# Tuning a minibinder against an RNA-binding protein

The target is an RNA-binding protein, or possibly one domain of it: MDDKIEKVRVDKWLWWTRFYKTRSLSAKMISSGVVRLNSRRVRKPSAEITIDDVLTLRHGKVVRVIKVLSLEEGRKSYDKAKKMYEDIEQIK

The starting minibinder is: HEEYSEEEEDEMADLITDAAAALVFVLGGDYDLLRRILREARKMSLRDSLEYLAEVLRELLENYGDKMSEEKRRHAEEVYEKAMRFLEEHQ

All structures and binding effects described here are computed, and only experiments could confirm them.

## Step 1

E9→D/I16→M/L38→F ranks lower than the starting design, which remains the parent sequence. Each new side chain keeps its predecessor's target partners: D9 pairs with K61, M16 touches I91, and F38 lies against V65, E89 and I91. Elsewhere, binder D10 and A13 lose target K61, and binder L34 loses target I88, suggesting that even conservative replacements can unsettle their neighbours.

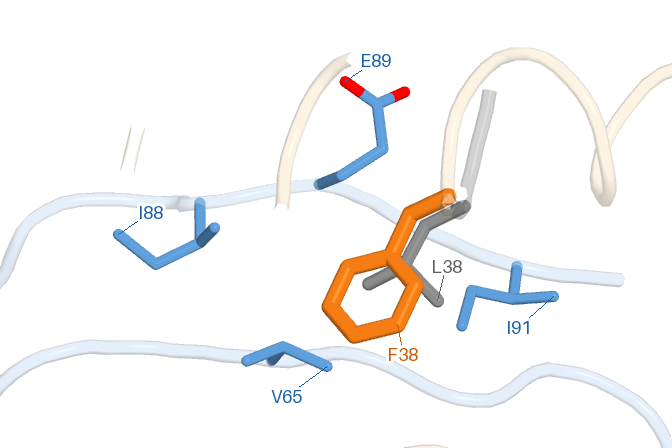
L38→F, with the old side chain in gray, the new one in orange, and target V65, I88, E89 and I91 in blue. The close-ups each come from a single predicted structure, whose polar contacts are dashed; the description keeps to bonds found in a majority of the models.

## Step 2

S5→T/A13→V/L46→K/E51→R is predicted to be helpful, and all four mutations enter the parent sequence. In helix 1, V13 keeps alanine's contact with target R58 but not K61. In helix 3, K46 only grazes target K61 and K92, whereas leucine rested against K61. Binder positions 5 and 51 have no lasting target contact before or after. These contacts do not explain the gain.

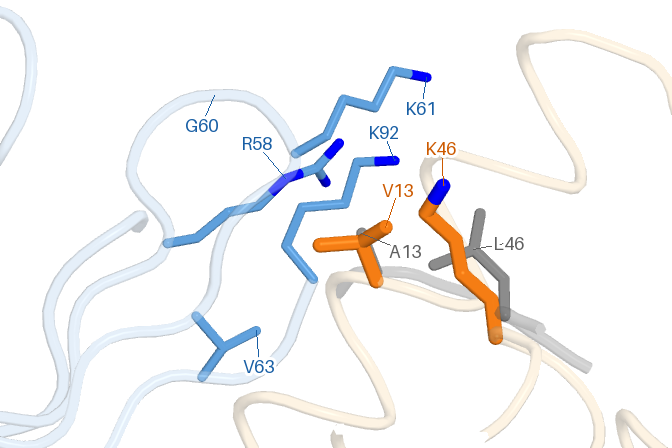
A13→V and L46→K, shown with target R58, K61 and K92.

## Step 3

The predicted effect of D18→A/R35→K/L53→F is strongly negative. Alanine removes the salt bridges from binder position 18 to target R36 and R41, and binder D14 and T17 also lose R36. K35 still pairs with target E86 but gives up arginine's hydrogen bond to the I88 backbone. These polar losses probably outweigh the closer fit of F53 against target I91.

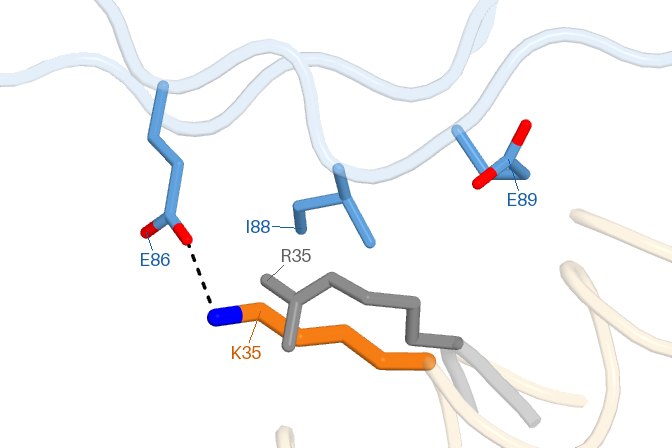
R35→K beside target E86, I88 and E89.

## Step 4

E9→W/V24→T is predicted to be harmless but brings no gain, so the parent sequence stays. Tryptophan gives up glutamate's salt bridge to target K61, while threonine, similar in shape to valine, keeps the contact with target V54. The charge at binder position 9 appears dispensable.

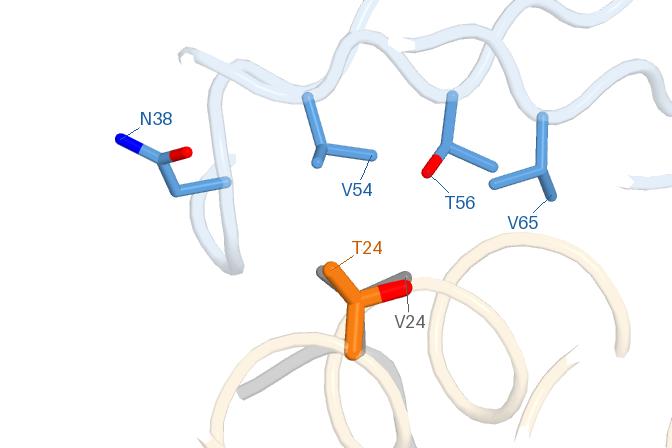
V24→T among target N38, V54, T56 and V65.

## Step 5

E9→I/D10→Y ranks higher and becomes the parent sequence. I9 touches target K61 without the former salt bridge. Y10 trades aspartate's salt bridge and backbone hydrogen bond with target R58 for packing against both R58 and K61, whose long carbon stems can accommodate nonpolar neighbours. Binder E6 now pairs with target K61, and binder T17 reaches target L57. Either mutation could be responsible for the gain.

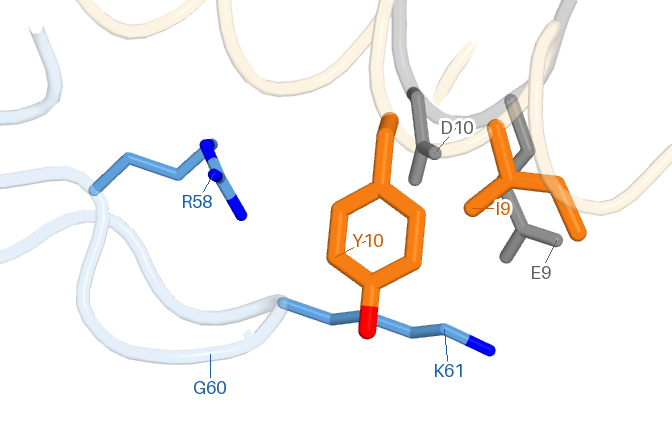
E9→I and D10→Y with target R58, G60 and K61.

## Step 6

T17→A/D18→W is expected to hurt badly. Binder T17 touched target R36, T56, L57 and V63, whereas alanine reaches only V63. W18 lies against target R36 and hydrogen-bonds to the S39 backbone, but cannot replace aspartate's salt bridges to R36 and R41. The binder shifts on the target, suggesting that this stretch of helix 1 helps set its position.

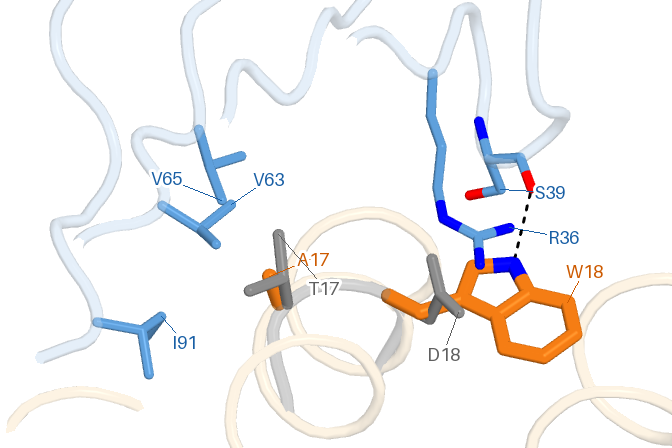
T17→A and D18→W near target R36, S39 and V63, with the old binder laid onto the new pose.

## Step 7

V13→Y/A21→T/L53→F ranks far below the parent sequence. Y13 keeps target R58 but loses K61, as do binder E6, I9 and Y10. T21 retains target R36 and S39 but loses T56, while F53 again meets target I91. Larger side chains on this face of helix 1 may keep it from seating closely.

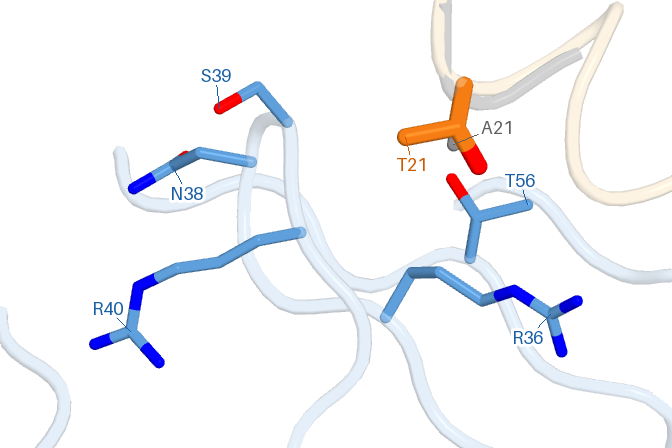
A21→T amid target R36, S39 and T56.

## Step 8

D18→R/F25→M/Y31→T/R35→K is predicted to be very harmful. R18 puts a positive charge beside target R36, where aspartate offered an attractive one, and M25 only brushes target S39, which phenylalanine leaned on. In helix 2, T31 loses tyrosine's contacts with target V54, K67 and I88, and K35 loses arginine's links to target E86 and I88. With both helices affected, no single mutation can take the blame.

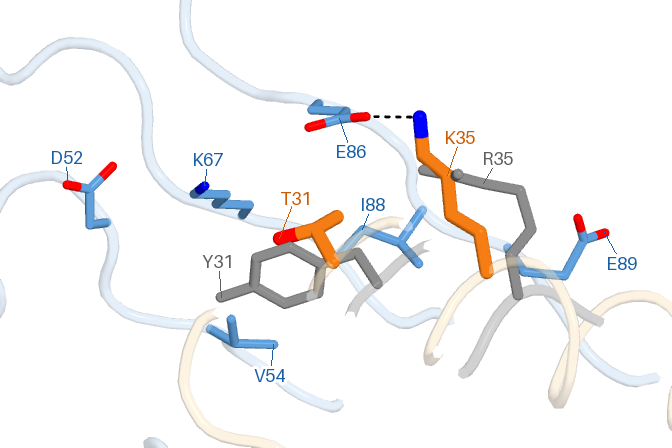
Y31→T and R35→K with target V54, K67, E86 and I88.

## Step 9

For V13→E/D18→E/R42→Q, the predicted effect is strongly negative. E13 forms a salt bridge with target R58, but binder positions 6, 9, 10 and 13 all lose target K61. E18 pairs with target R36 and no longer R41, so keeping the charge does not ensure the same geometry. Q42 touches target I91 and gives up arginine's salt bridge to target E89.

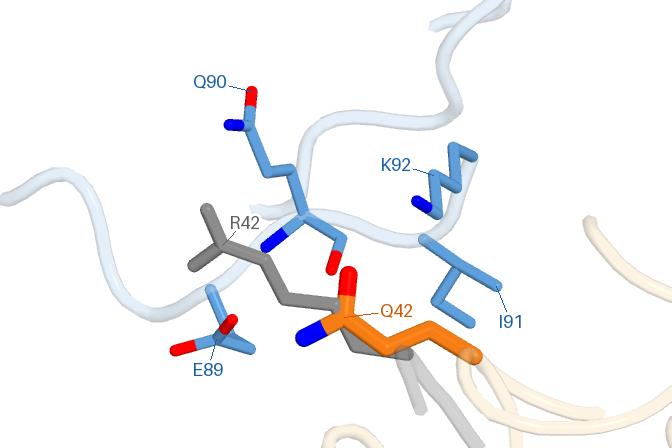
R42→Q alongside target E89, Q90, I91 and K92.

## Step 10

A21→M/K46→L is expected to hurt. M21 keeps alanine's target partners and adds R40, but binder H75 in helix 4 loses its hydrogen bonds to target S39 and R40. The longer side chain may crowd the histidine away from that loop. L46 also loses the hydrogen bond that lysine made to the backbone of target K92.

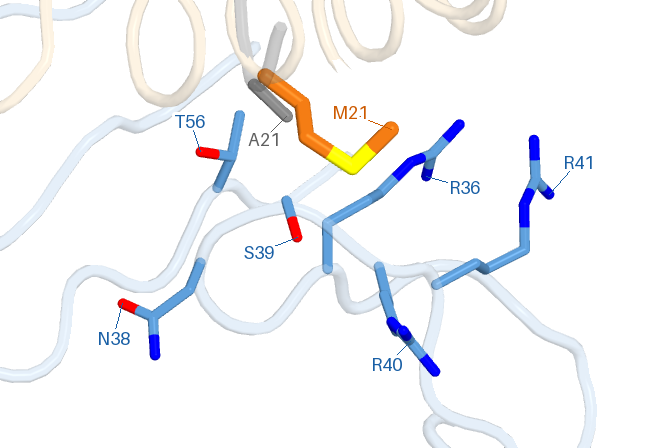
A21→M with target R36, S39, R40 and T56.

## Step 11

D18→E/L38→D ranks much lower. This time E18 touches target R36 without forming either of aspartate's salt bridges, and binder D14 and T17 lose R36. D38 gains a hydrogen bond to the target Q90 backbone but loses leucine's hydrophobic contact with target V65. It also places an acid beside target E89, probably a poor match.

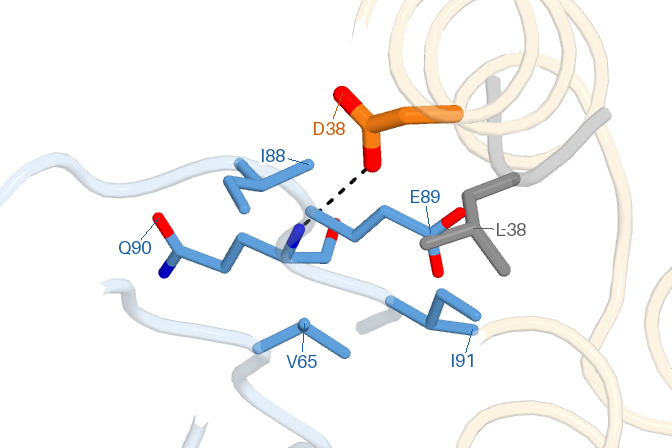
L38→D near target V65, E89 and Q90.

## Step 12

I16→F/D18→G/R35→Q is predicted to be highly harmful. F16 touches target V63 and I91 just as isoleucine did. Glycine removes the salt bridges to target R36 and R41, and it generally destabilizes helices. Q35 preserves the hydrogen bond to the target I88 backbone but has no charge to pair with E86. Lost charge pairing is a plausible cause.

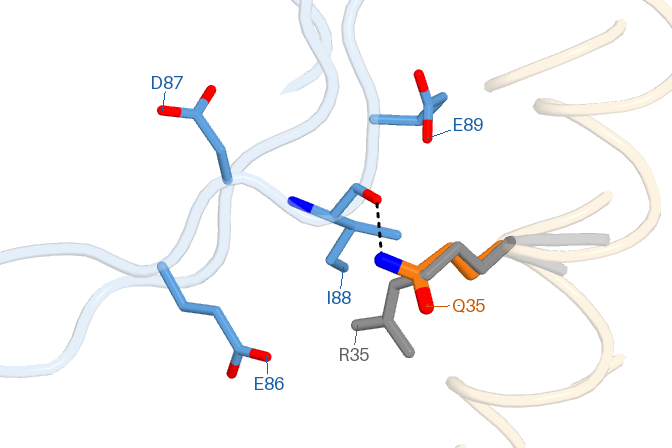
R35→Q next to target E86, I88 and E89.

## Step 13

Y10→E/R42→Y is expected to hurt considerably. E10 makes a salt bridge and a backbone hydrogen bond with target R58, but tyrosine's contact with target K61 disappears, along with those of binder E6, I9 and V13. Y42 rests against target K92 and loses the salt bridge to E89. The two effects cannot be separated here.

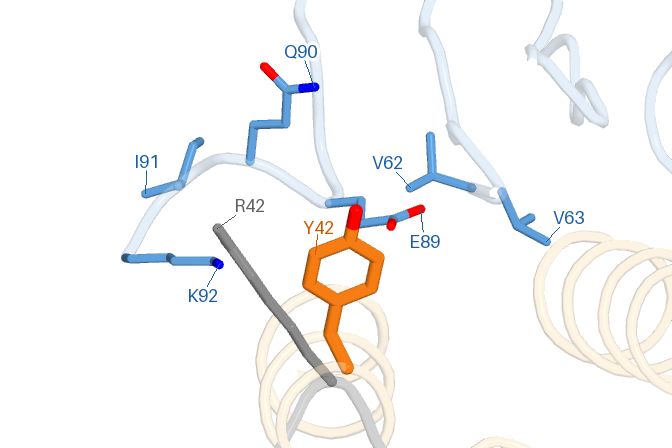
R42→Y shown with target E89, Q90, I91 and K92.

## Step 14

V13→L/T17→S/A21→L/L38→R ranks far lower. L13 leaves target R58 and reaches V63 and I91, while S17 keeps only target V63. L21 loses target R36, and R38 exchanges target V65 for I91. Together, these changes seem to spoil the fit against the target's strands.

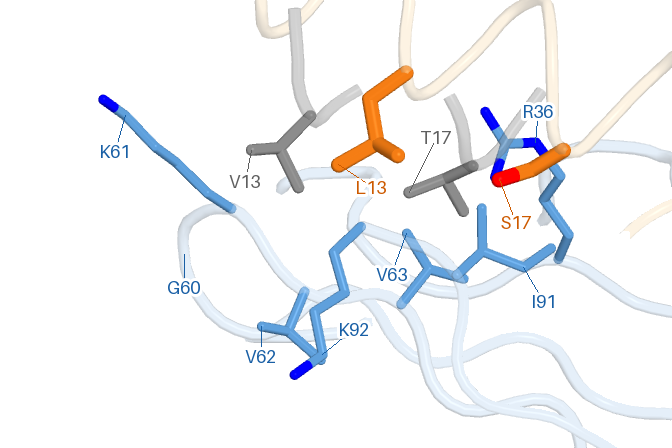
V13→L and T17→S among target R36, K61, V63 and I91.

## Step 15

The predicted effect of E8→Q/Y10→D/F25→V is positive, and all three mutations join the parent sequence. D10 restores the starting residue, trading tyrosine's packing for a salt bridge and a backbone hydrogen bond with target R58. V25 touches both N38 and S39 in a target loop, where phenylalanine met only S39. Binder R42 gains target I91, although a few helix 1 contacts lapse. Binder position 8 has no lasting target contact either way. E10 made the same bonds as D10 in step 13, so those bonds alone do not ensure a gain.

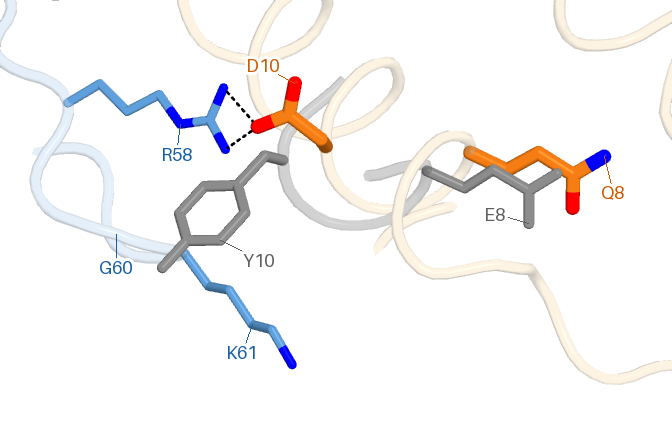
Y10→D and E8→Q with target R58, G60 and K61.

## Step 16

D14→W/T17→W/A20→V is predicted to be very harmful. Binder D14 formed salt bridges with target R36, R41 and R58, whereas tryptophan merely lies against R36 and R58. Binder D18 loses target R41 as well. W17 leaves target R36 for V65, Q90 and I91, and V20 meets target V65. The added hydrophobic contact apparently cannot make up for the broken charge network.

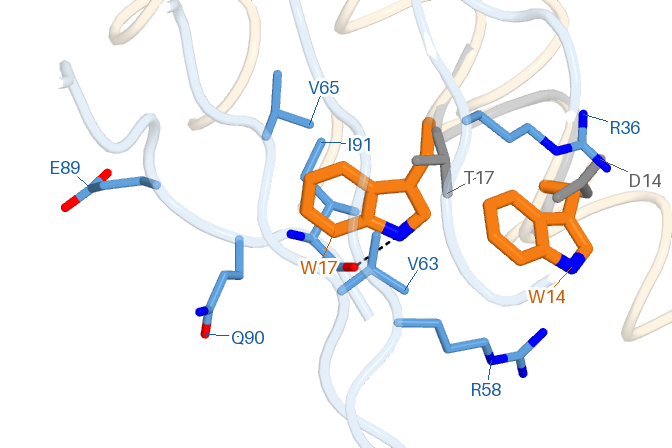
D14→W and T17→W near target R36, R58, V63 and I91, with the old binder laid onto the new pose.

## Step 17

A20→I/L38→A/E71→M ranks lower. I20 reaches target V63 and I91, whereas alanine scarcely met the target. However, A38 loses target V65, and its helix 2 neighbours L34 and R39 lose packing with target I88 and E89. In helix 4, M71 cannot maintain glutamate's salt bridge to target R40. The losses may simply exceed the gains.

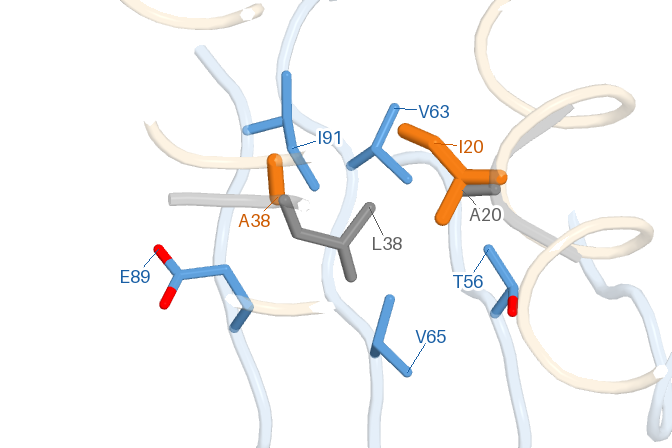
A20→I and L38→A beside target V63, V65, E89 and I91.

## Step 18

D14→N/A21→F/Y31→I/R42→I has a strongly negative predicted effect. Asparagine is about the size of aspartate but neutral, and a hydrogen bond to target R58 replaces the salt bridges. F21 spreads onto target N38 and R40, while binder V25 and E71 lose those respective partners. I31 keeps only target I88, and I42 touches target E89 without a salt bridge. The missing charge at binder position 14 is a likely contributor, though it is not tested alone.

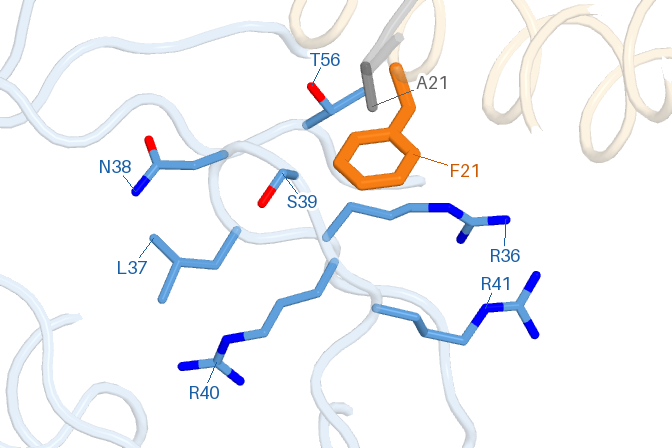
A21→F with target R36, N38, S39, R40 and T56.

## Step 19

Y31→Q/R39→W/R42→Q/L53→M ranks about level with the parent sequence and is not carried forward. Q31 loses target V54 and K67 but keeps I88 and hydrogen-bonds to E86. W39 and Q42 give up their salt bridges to target E89, while M53 sits closer to target I91 than leucine did. Either those salt bridges matter little, or the new contacts compensate.

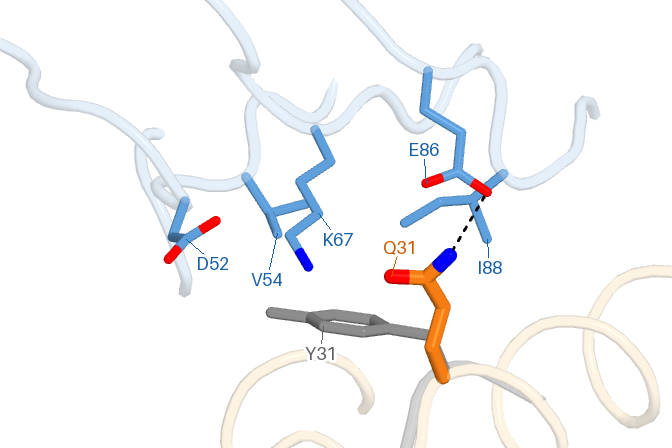
Y31→Q among target D52, V54, K67, E86 and I88.

## The resulting design

The best design is the one from step 15, which ranks far above the start and differs from it by S5→T/E8→Q/E9→I/A13→V/F25→V/L46→K/E51→R.

Its sequence is: HEEYTEEQIDEMVDLITDAAAALVVVLGGDYDLLRRILREARKMSKRDSLRYLAEVLRELLENYGDKMSEEKRRHAEEVYEKAMRFLEEHQ

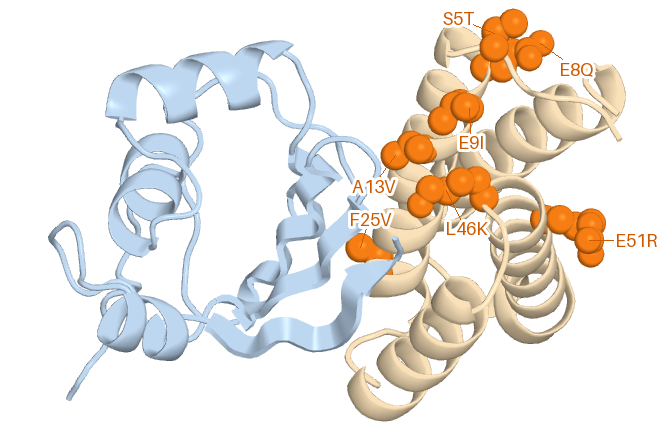
The whole final complex, with the target in pale blue, the binder in pale orange, and side chains that differ from the start as orange spheres.

## What this target wants

Because the mutations come in groups, each position's preference is an inference. The predictions most clearly favor aspartates at binder positions 14 and 18, facing the target's cluster of R36, R41 and R58. Every variant that replaces either ranks far lower, even with glutamate at 18. Binder position 10 is more flexible, with both aspartate and tyrosine appearing in improved designs.

Around these acids, the predictions favor compact side chains on helix 1: V13 against target R58 and K61, T17 against target R36 and V63, A21 against target R36, S39 and T56, and V25 against target N38 and S39. Binder position 9 can meet target K61 without a charge.

On helix 2, they favor leucine at 38 over target V65, and arginine at 35, which engages both target E86 and the I88 backbone. Binder positions 31, 39 and 42 tolerate change in at least one combination. On helix 4, polar E71 and H75 suit the target loop around R40.

The changes to avoid, according to the predictions, are neutralizing or lengthening the central aspartates, replacing binder T17 or L38, and enlarging binder V13 or A21. Extra packing is repeatedly expected to be a poor trade for the polar contacts with the target's arginines.